Scientist: The target is the molybdopterin synthase catalytic subunit: MSDPRIGGIATFTGFVRGDPGVIAVEFDCSDAFIEDKLNEIAENLKKREGIVDVKIEHNRGRLNVGEQIAHFVVAGAHREEILSTLADAINRVKEQVHVSMREIRA

The starting minibinder is: DEDDDKLEFIEDVLEELEEIAKDVLSFFKKTDPGFSGRVTLHFRERDEDDDKGFFEFTIYFNRGNDKPRFEVREVE

Co-folded model of the target and the binder:
């Protein structure tokens, strides 16, 4: 940690799960669309009391089982706001980005 | 007593992370394909009179698993 305002950092990494019959998922969206949504979410959540930074990365295209879908980082002063912000970030990405997601089955 | 306080702190943080894992799983229900995850929390927990130290907590959750697996490591 390099910022004195940071008391903690939480991360979430999501992966393609191998449900029965599923071999991949696909996110059919443009680079511009996903970057715009991720930036909007991150900027909004950064404004929360005690939050220092929010960073979100999300892959797109075809992802095979076991591949990383997304990675979230939330840095802030205390664990309560860090964890609640992380949960909200994940939910907002599911609501706003995963609309383009579909499964690919064997 | 210090060991008891540290154990209670660890248990409190794990409970909070378990709640996060349950919330995340509720967002990705049976109609949502292919999701599992890992939450990692690195932090130094302090208040005015208490310094618990620097810790890394990790909760793993995966398909069909109602109970997440967890790891805790004190970072020196």
């Amino acid at each position: 940690m390099s910022d004195p305002r940071i008391g903690g950092i939480a991360t979430f990494t999501g992966f393609v799960r191998g449900d029965p019959g599923v071999i991949a998922v696909e996110f059919d969206c443009s680079d511009a669309f996903i970057e715009d949504k991720l930036n909007e979410i991150a900027e909004n959540l950064k404004k929360r009391e005690g939050i220092v930074d929010v960073k979100i990365e999300h892959n797109r295209g075809r992802l095979n089982v076991g591949e990383q879908i997304a990675h979230f980082v939330v840095a802030g002063a205390h664990r309560e706001e860090i964890l609640s912000t992380l949960a909200d970030a994940i939910n907002r990405v599911k609501e706003q980005v995963h609309v383009s997601m579909r499964e690919i089955r064997a | 007593d210090e060991d008891d306080d540290k154990l209670e702190f660890i248990e409190d943080v794990l409970e909070e992370l378990e709640e996060i894992a349950k919330d995340v799983l509720s967002f990705f229900k049976k109609t949502d394909p292919g999701f599992s995850g890992r939450v990692t929390l690195h932090f130094r927990e302090r208040d005015e009179d208490d310094d618990k130290g620097f810790f890394e907590f990790t909760i793993y959750f995966n398909r069909g698993n109602d109970k997440p697996r967890f790891e805790v490591r004190e970072v020196e």

All structures and outcomes here are computed predictions, and none is confirmed by experiment.

The first mutant combines F9W and V24L. Binder Phe9 grazes target Arg79, and binder Val24 rests against target Ile90. What happens?

Colleague: It scores about level with the starting design, which remains the current lead. Leu24 keeps the contact with target Ile90, while Trp9 finds no steady partner, so the extra bulk seems to add little.

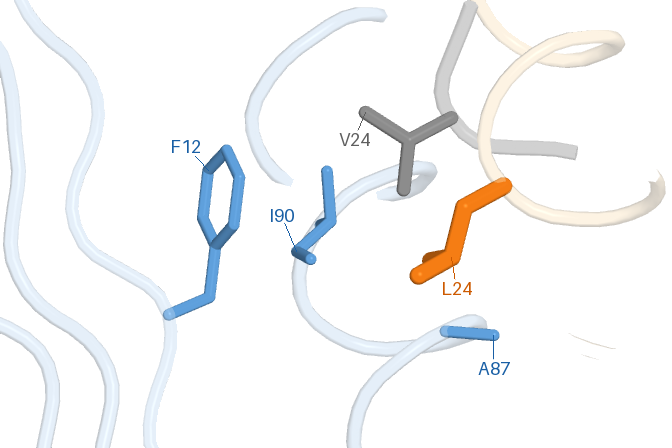
V24L beside target Phe12, Ala87 and Ile90, with the old side chain gray, the new one orange and target residues blue. Each close-up shows one of several predicted models, with close polar atoms joined by dashes; the discussion ignores those that don't recur across predictions.

Scientist: What about E16H? Glu16, on the binder's helix, forms a salt bridge with target Arg79.

Colleague: It is disfavored by the calculation, and the binder's placement becomes uncertain. Histidine may supply neither the charge pairing nor a good substitute contact.

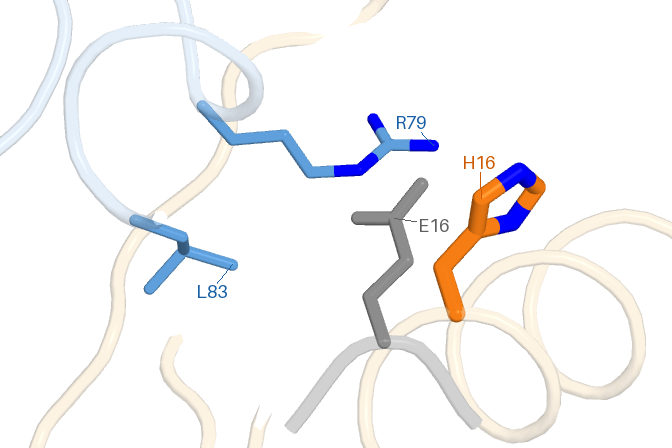
E16H laid onto the earlier design's pose, near target Arg79 and Leu83.

Scientist: L41R and F43Y alter the binder's first strand, where Leu41 touches target Ala10 and Leu83, and Phe43 meets target Gly8 and Arg79.

Colleague: That is a poorer predicted binder, with no reliable docking. Arginine probably suits those nonpolar neighbors badly, though the tyrosine could also contribute.

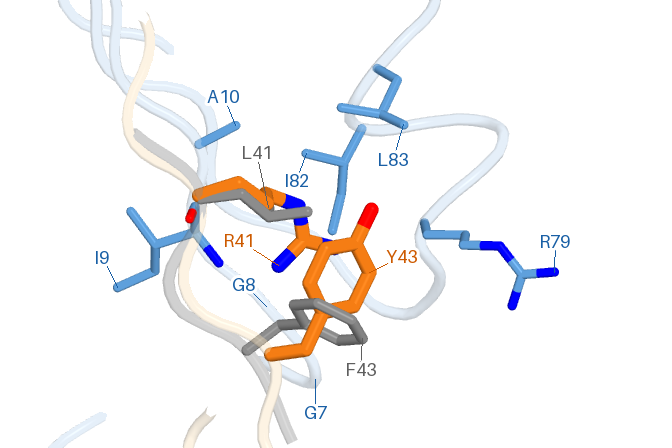
L41R and F43Y among target Gly8, Ala10, Arg79 and Leu83.

Scientist: How does E16M fare, again replacing the salt bridge partner of target Arg79?

Colleague: It scores about the same and is not kept. Met16 lies against target Arg79, Glu80 and Leu83. That packing may offset the lost salt bridge, so an acid seems optional here.

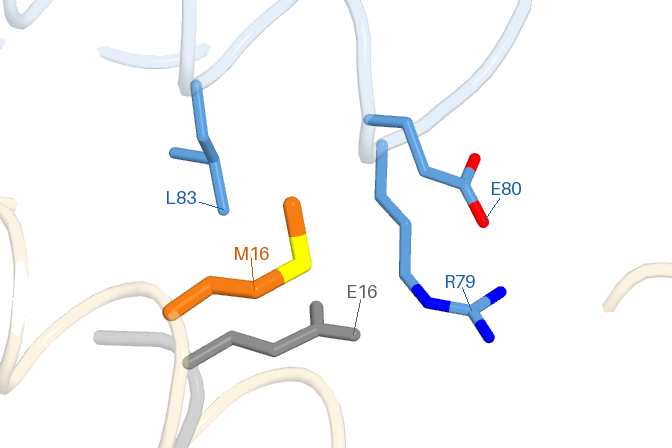
E16M with target Arg79, Glu80 and Leu83.

Scientist: And L41A, shortening the side chain that touches target Ala10 and Leu83?

Colleague: It is predicted to boost binding and becomes the current lead. Ala41 keeps only target Ala10, while binder Phe43 now reaches target Ile82 and Leu83. The smaller residue may let that ring settle closer.

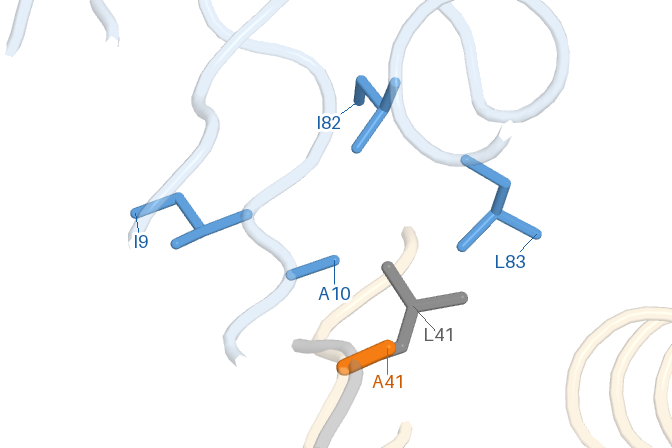
L41A with target Ile9, Ala10, Ile82 and Leu83.

Scientist: Next are F27E and R38L. Binder Phe27 lies against target Ile90 and Asn91. Binder Arg38 pairs its backbone with target Thr13 and touches target Phe15.

Colleague: The mutant scores far below the current lead and cannot be placed confidently. Putting a charge beside target Ile90 is a plausible cost, but the two changes are not separated.

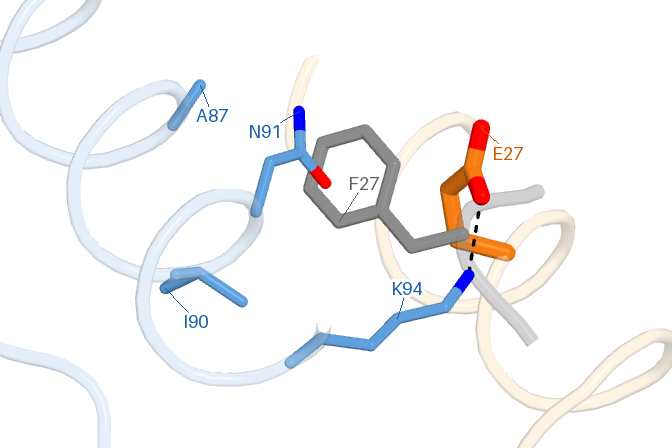
F27E near target Ala87, Ile90, Asn91 and Lys94.

Scientist: Consider F27I, F35D, F43D and N62R. On the target, the binder's Phe27 meets Ile90 and Asn91, its Phe35 brushes the Phe12 area, its Phe43 touches Gly8, Arg79, Ile82 and Leu83, and its Asn62 contacts Arg17.

Colleague: The calculation strongly disfavors this set and gives no dependable arrangement. Removing three aromatic rings at once probably strips away too much packing.

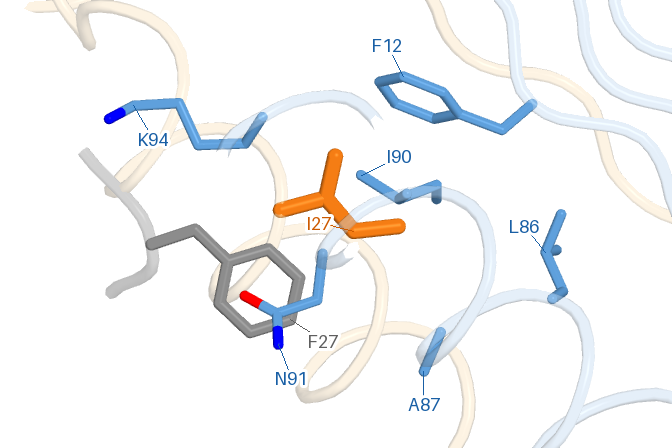
F27I laid onto the earlier design's pose, near target Ala87, Ile90, Asn91 and Lys94.

Scientist: What if F27E, beside target Ile90 and Asn91, comes with S36L? Binder Ser36 pairs its backbone with target Phe15.

Colleague: Predicted binding diminishes sharply. Leu36 keeps the backbone bond and adds contact with target Arg17, but Glu27 only grazes target Lys94. Binder Asp32 loses its salt bridge to that lysine, and binder Pro33 leaves target Val25 and Met101. Losing the ring may unsettle the following loop.

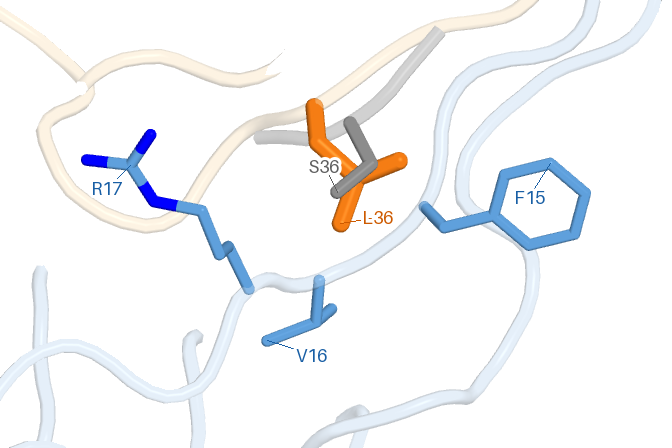
S36L beside target Phe15, Val16 and Arg17.

Scientist: Take F9Y, S36N, G37A and R38E. Binder Phe9 touches target Arg79, while the other three run along target Phe12 to Phe15, with backbone bonds from binder Ser36 and Arg38.

Colleague: This is a much poorer predicted binder, with unresolved contacts. A methyl at binder position 37 might crowd the paired strands, but any of the changes could matter.

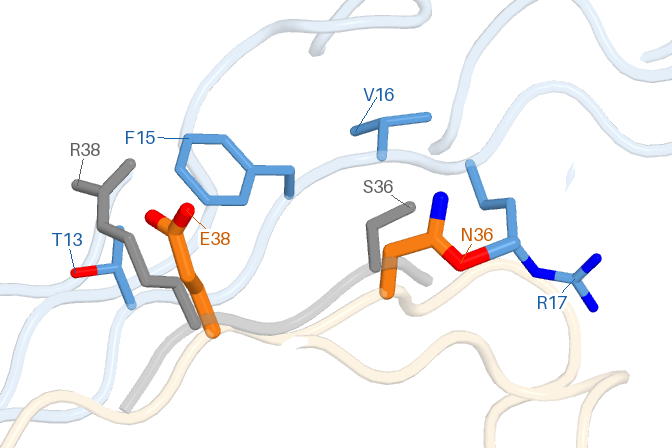
S36N and R38E opposite target Thr13, Phe15, Val16 and Arg17.

Scientist: And P33I, V39G, A41L and R44Y? Binder Pro33 nestles against target Val25, Met101 and Glu103, and binder Ala41 meets target Ala10. The binder's Val39 and Arg44 lightly touch the target around Phe12 and Gly7, respectively.

Colleague: They score far below the current lead, without a trustworthy placement. Losing proline and adding glycine could make the loop and strand too flexible.

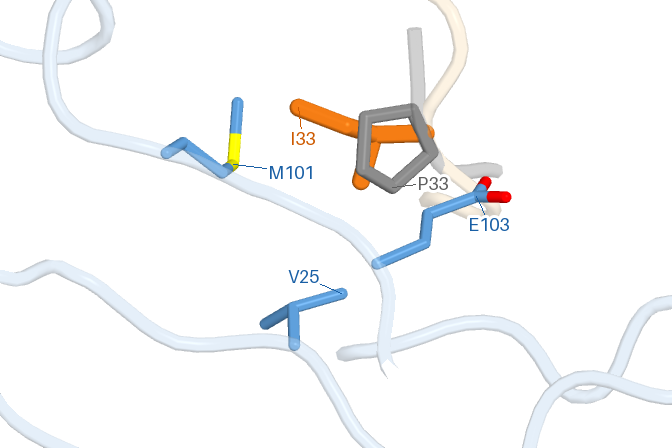
P33I with target Val25, Met101 and Glu103.

Scientist: How about V39I with F43E? Binder Val39 skims target Thr11, Phe12 and Leu86, and binder Phe43 contacts target Gly8, Arg79, Ile82 and Leu83.

Colleague: The pair is favored by the calculation and carried forward. Ile39 sits against target Phe12, and Glu43 against target Arg79. Fuller nonpolar packing and complementary charge may together outweigh the lost ring.

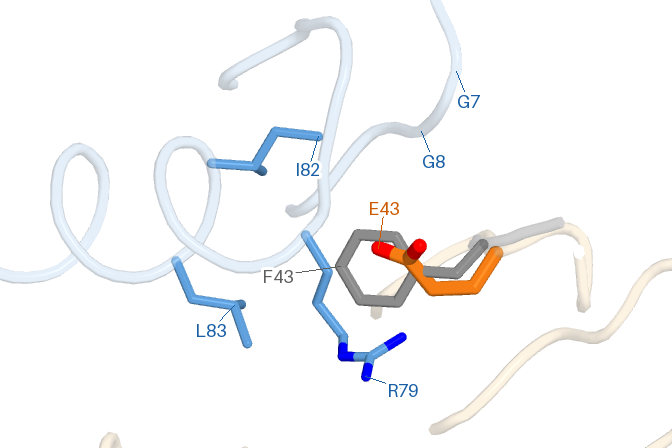
F43E near target Gly8, Arg79, Ile82 and Leu83.

Scientist: E43Q and N62Q come next. The old residues touch target Arg79 and Arg17, respectively.

Colleague: They are predicted to diminish binding greatly, and the docking is uncertain. Neutralizing Glu43 may remove an attraction to target Arg79 without restoring the ring's packing, though lengthening binder Asn62 could also cost something.

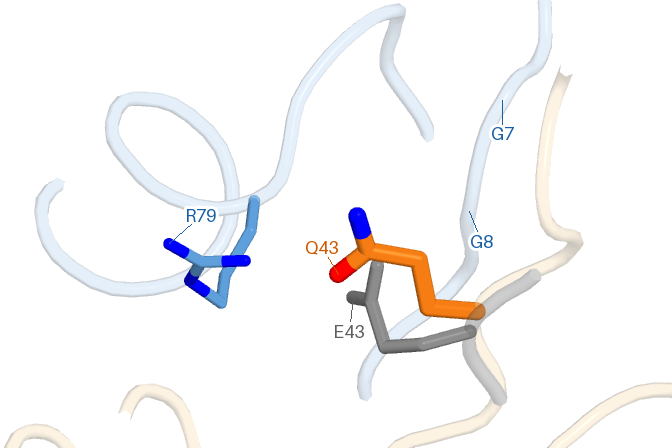
E43Q with target Gly7, Gly8 and Arg79.

Scientist: What of E16L and F27M? Binder Glu16 bridges to target Arg79, and binder Phe27 now rests on target Ala87 and Asn91.

Colleague: The mutant scores far below the current lead. Yet Leu16 touches target Arg79, Glu80 and Leu83, and Met27 touches target Ala87, Ile90 and Asn91. The salt bridge goes, but E16M tolerates that, so the contacts do not explain the drop.

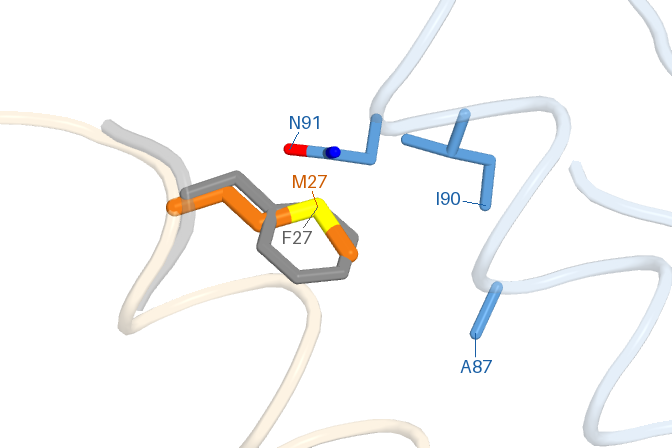
F27M beside target Ala87, Ile90 and Asn91.

Scientist: Now S36M, G37I, E43W and F61W. In that order, the old residues bond to the target's Phe15 backbone, brush its Phe12 and Thr13, meet its Arg79, and touch its Phe12.

Colleague: The combination is heavily disfavored, with no well-defined complex. Every side chain grows, so crowding is a reasonable guess.

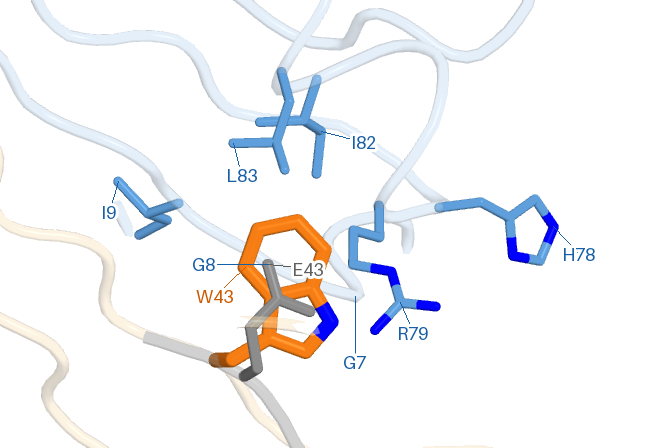
E43W among target Gly8, His78, Arg79, Ile82 and Leu83.

Scientist: And F27D with T40Y? Binder Phe27 contacts target Ala87 and Asn91, while binder Thr40 pairs its backbone with target Thr11.

Colleague: It is a far poorer predicted binder whose position is unclear. Every mutant replacing Phe27 falls steeply, suggesting the ring matters, although none changes it alone.

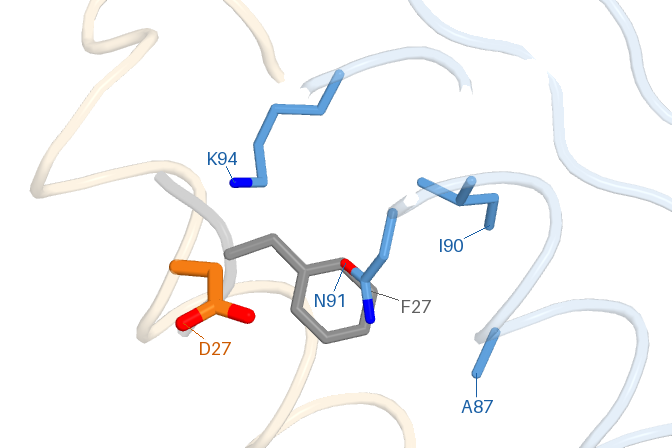
F27D near target Ala87, Ile90, Asn91 and Lys94.

Scientist: What do E16D and F54L do? Binder Glu16 has its salt bridge to target Arg79, and Phe54, on the binder's second strand, just reaches target Met1.

Colleague: This mutant scores above the current lead and replaces it. Asp16 keeps the salt bridge, while Leu54 has no steady target contact. A shorter acid may give up less flexibility on pairing, but either change could be responsible.

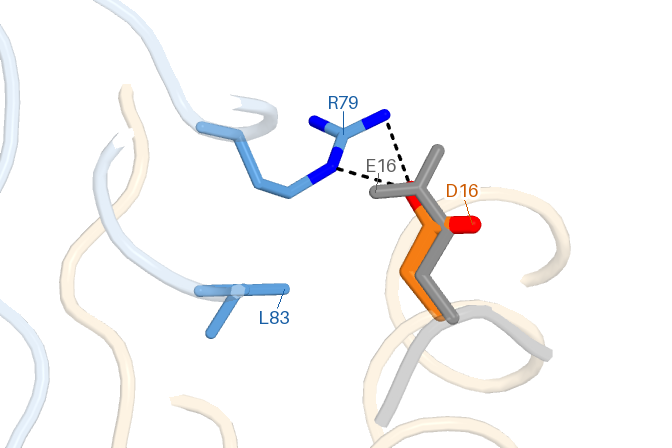
E16D with target Arg79 and Leu83.

Scientist: L17R changes a binder helix residue that leans on target Leu83. How does it fare?

Colleague: It is strongly disfavored by the calculation, and no reliable binding mode emerges. This change stands alone, and the likely cost is forcing a charge into a hydrophobic contact.

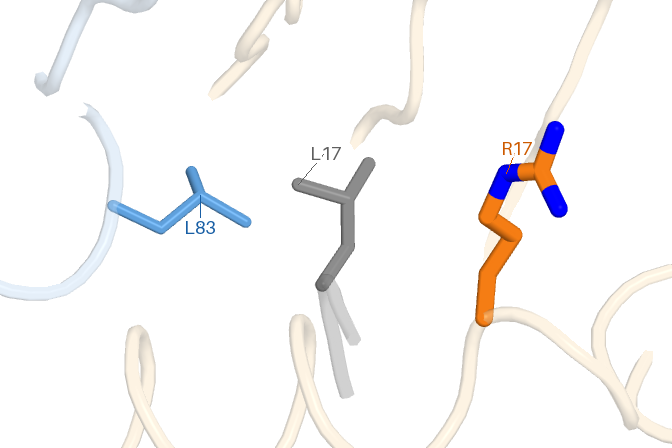
L17R laid onto the earlier design's pose, beside target Leu83.

Scientist: Consider V24R, F35L, S36E and R46K. The first three old residues meet target Ile90, Phe12 and the Phe15 backbone, respectively, and binder Arg46 has no steady partner.

Colleague: Predicted binding diminishes greatly. Arg24 gains a salt bridge to target Asp88, Leu35 shifts to target Ile69, and Glu36 adds target Arg17, while Lys46 stays free. However, binder Phe27 loses target Ala87 and Asn91. The new charge pair may come at the expense of helix packing.

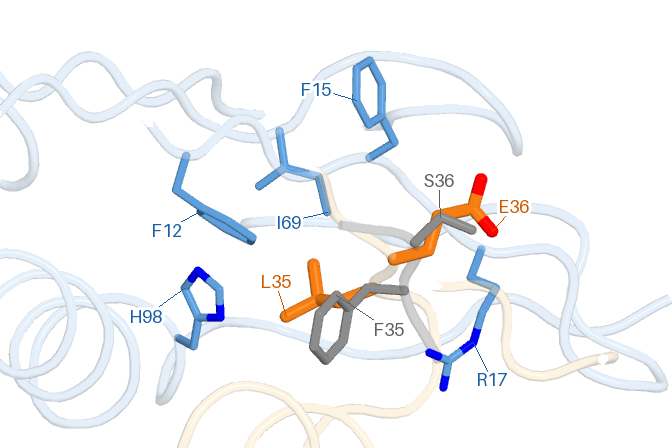
S36E and F35L among target Phe12, Phe15, Arg17, Ile69 and His98.

Scientist: What about D23F, V24I, S36L and A41L? Binder Asp23 has no steady contact. The others, in order, touch target Ile90, bond to the target's Phe15 backbone, and graze target Ile9 and Ala10.

Colleague: The mutant is a better predicted binder and becomes the current lead. Phe23 reaches target Ala87, Ile24 spans target Ala87 and Ile90, Leu36 keeps its backbone bond, and Leu41 meets target Ala10 and Arg79. Broader nonpolar coverage probably helps, though no change is isolated. Leucine's return suggests that the preferred size at binder position 41 depends on its neighbors.

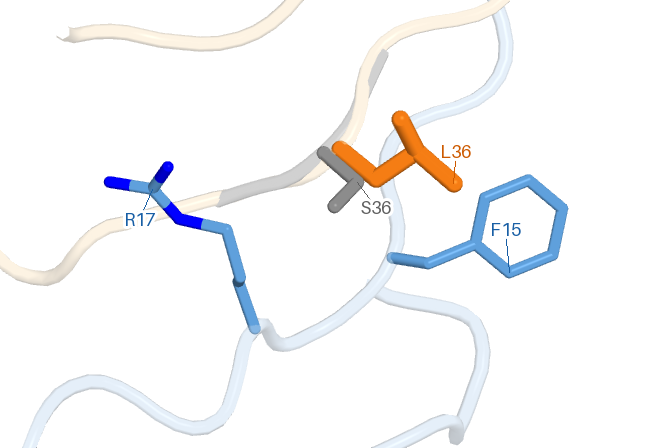
S36L with target Phe15 and Arg17.

Scientist: Which design is best overall?

Colleague: That one, which scores far above the start. It carries E16D, D23F, V24I, S36L, V39I, F43E and F54L, and its sequence is: DEDDDKLEFIEDVLEDLEEIAKFILSFFKKTDPGFLGRITLHERERDEDDDKGLFEFTIYFNRGNDKPRFEVREVE

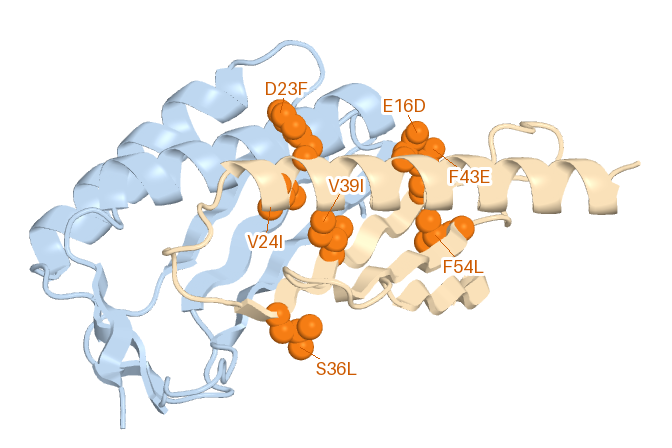
The final complex, with the target pale blue, the binder pale orange and side chains differing from the start as orange spheres.

Scientist: So what does this target want from a binder?

Colleague: The predictions favor a strand and a helix working together. Binder positions 36, 38, 40 and 42 pair their backbones with target Phe15, Thr13, Thr11 and Ile9, while hydrophobic binder residues Phe35, Ile39 and Phe61 cover target Phe12. The binder's helix presents nonpolar Leu17, Ile20, Phe23, Ile24 and Phe27 to the target's Leu83, Ala87, Ile90 and Asn91.

Around that core, they favor acids at binder positions 16 and 43 facing target Arg79, although methionine is tolerated at 16. The binder's loop keeps Asp32 against target Lys94 and Pro33 against target Val25 and Met101. Binder position 41 suits alanine or leucine, depending on context.

The clearest thing to avoid is arginine at binder position 17. With less certainty, because those changes come in groups, the predictions also disfavor replacing Phe27, putting a positive charge at 24 or 41, and enlarging Gly37.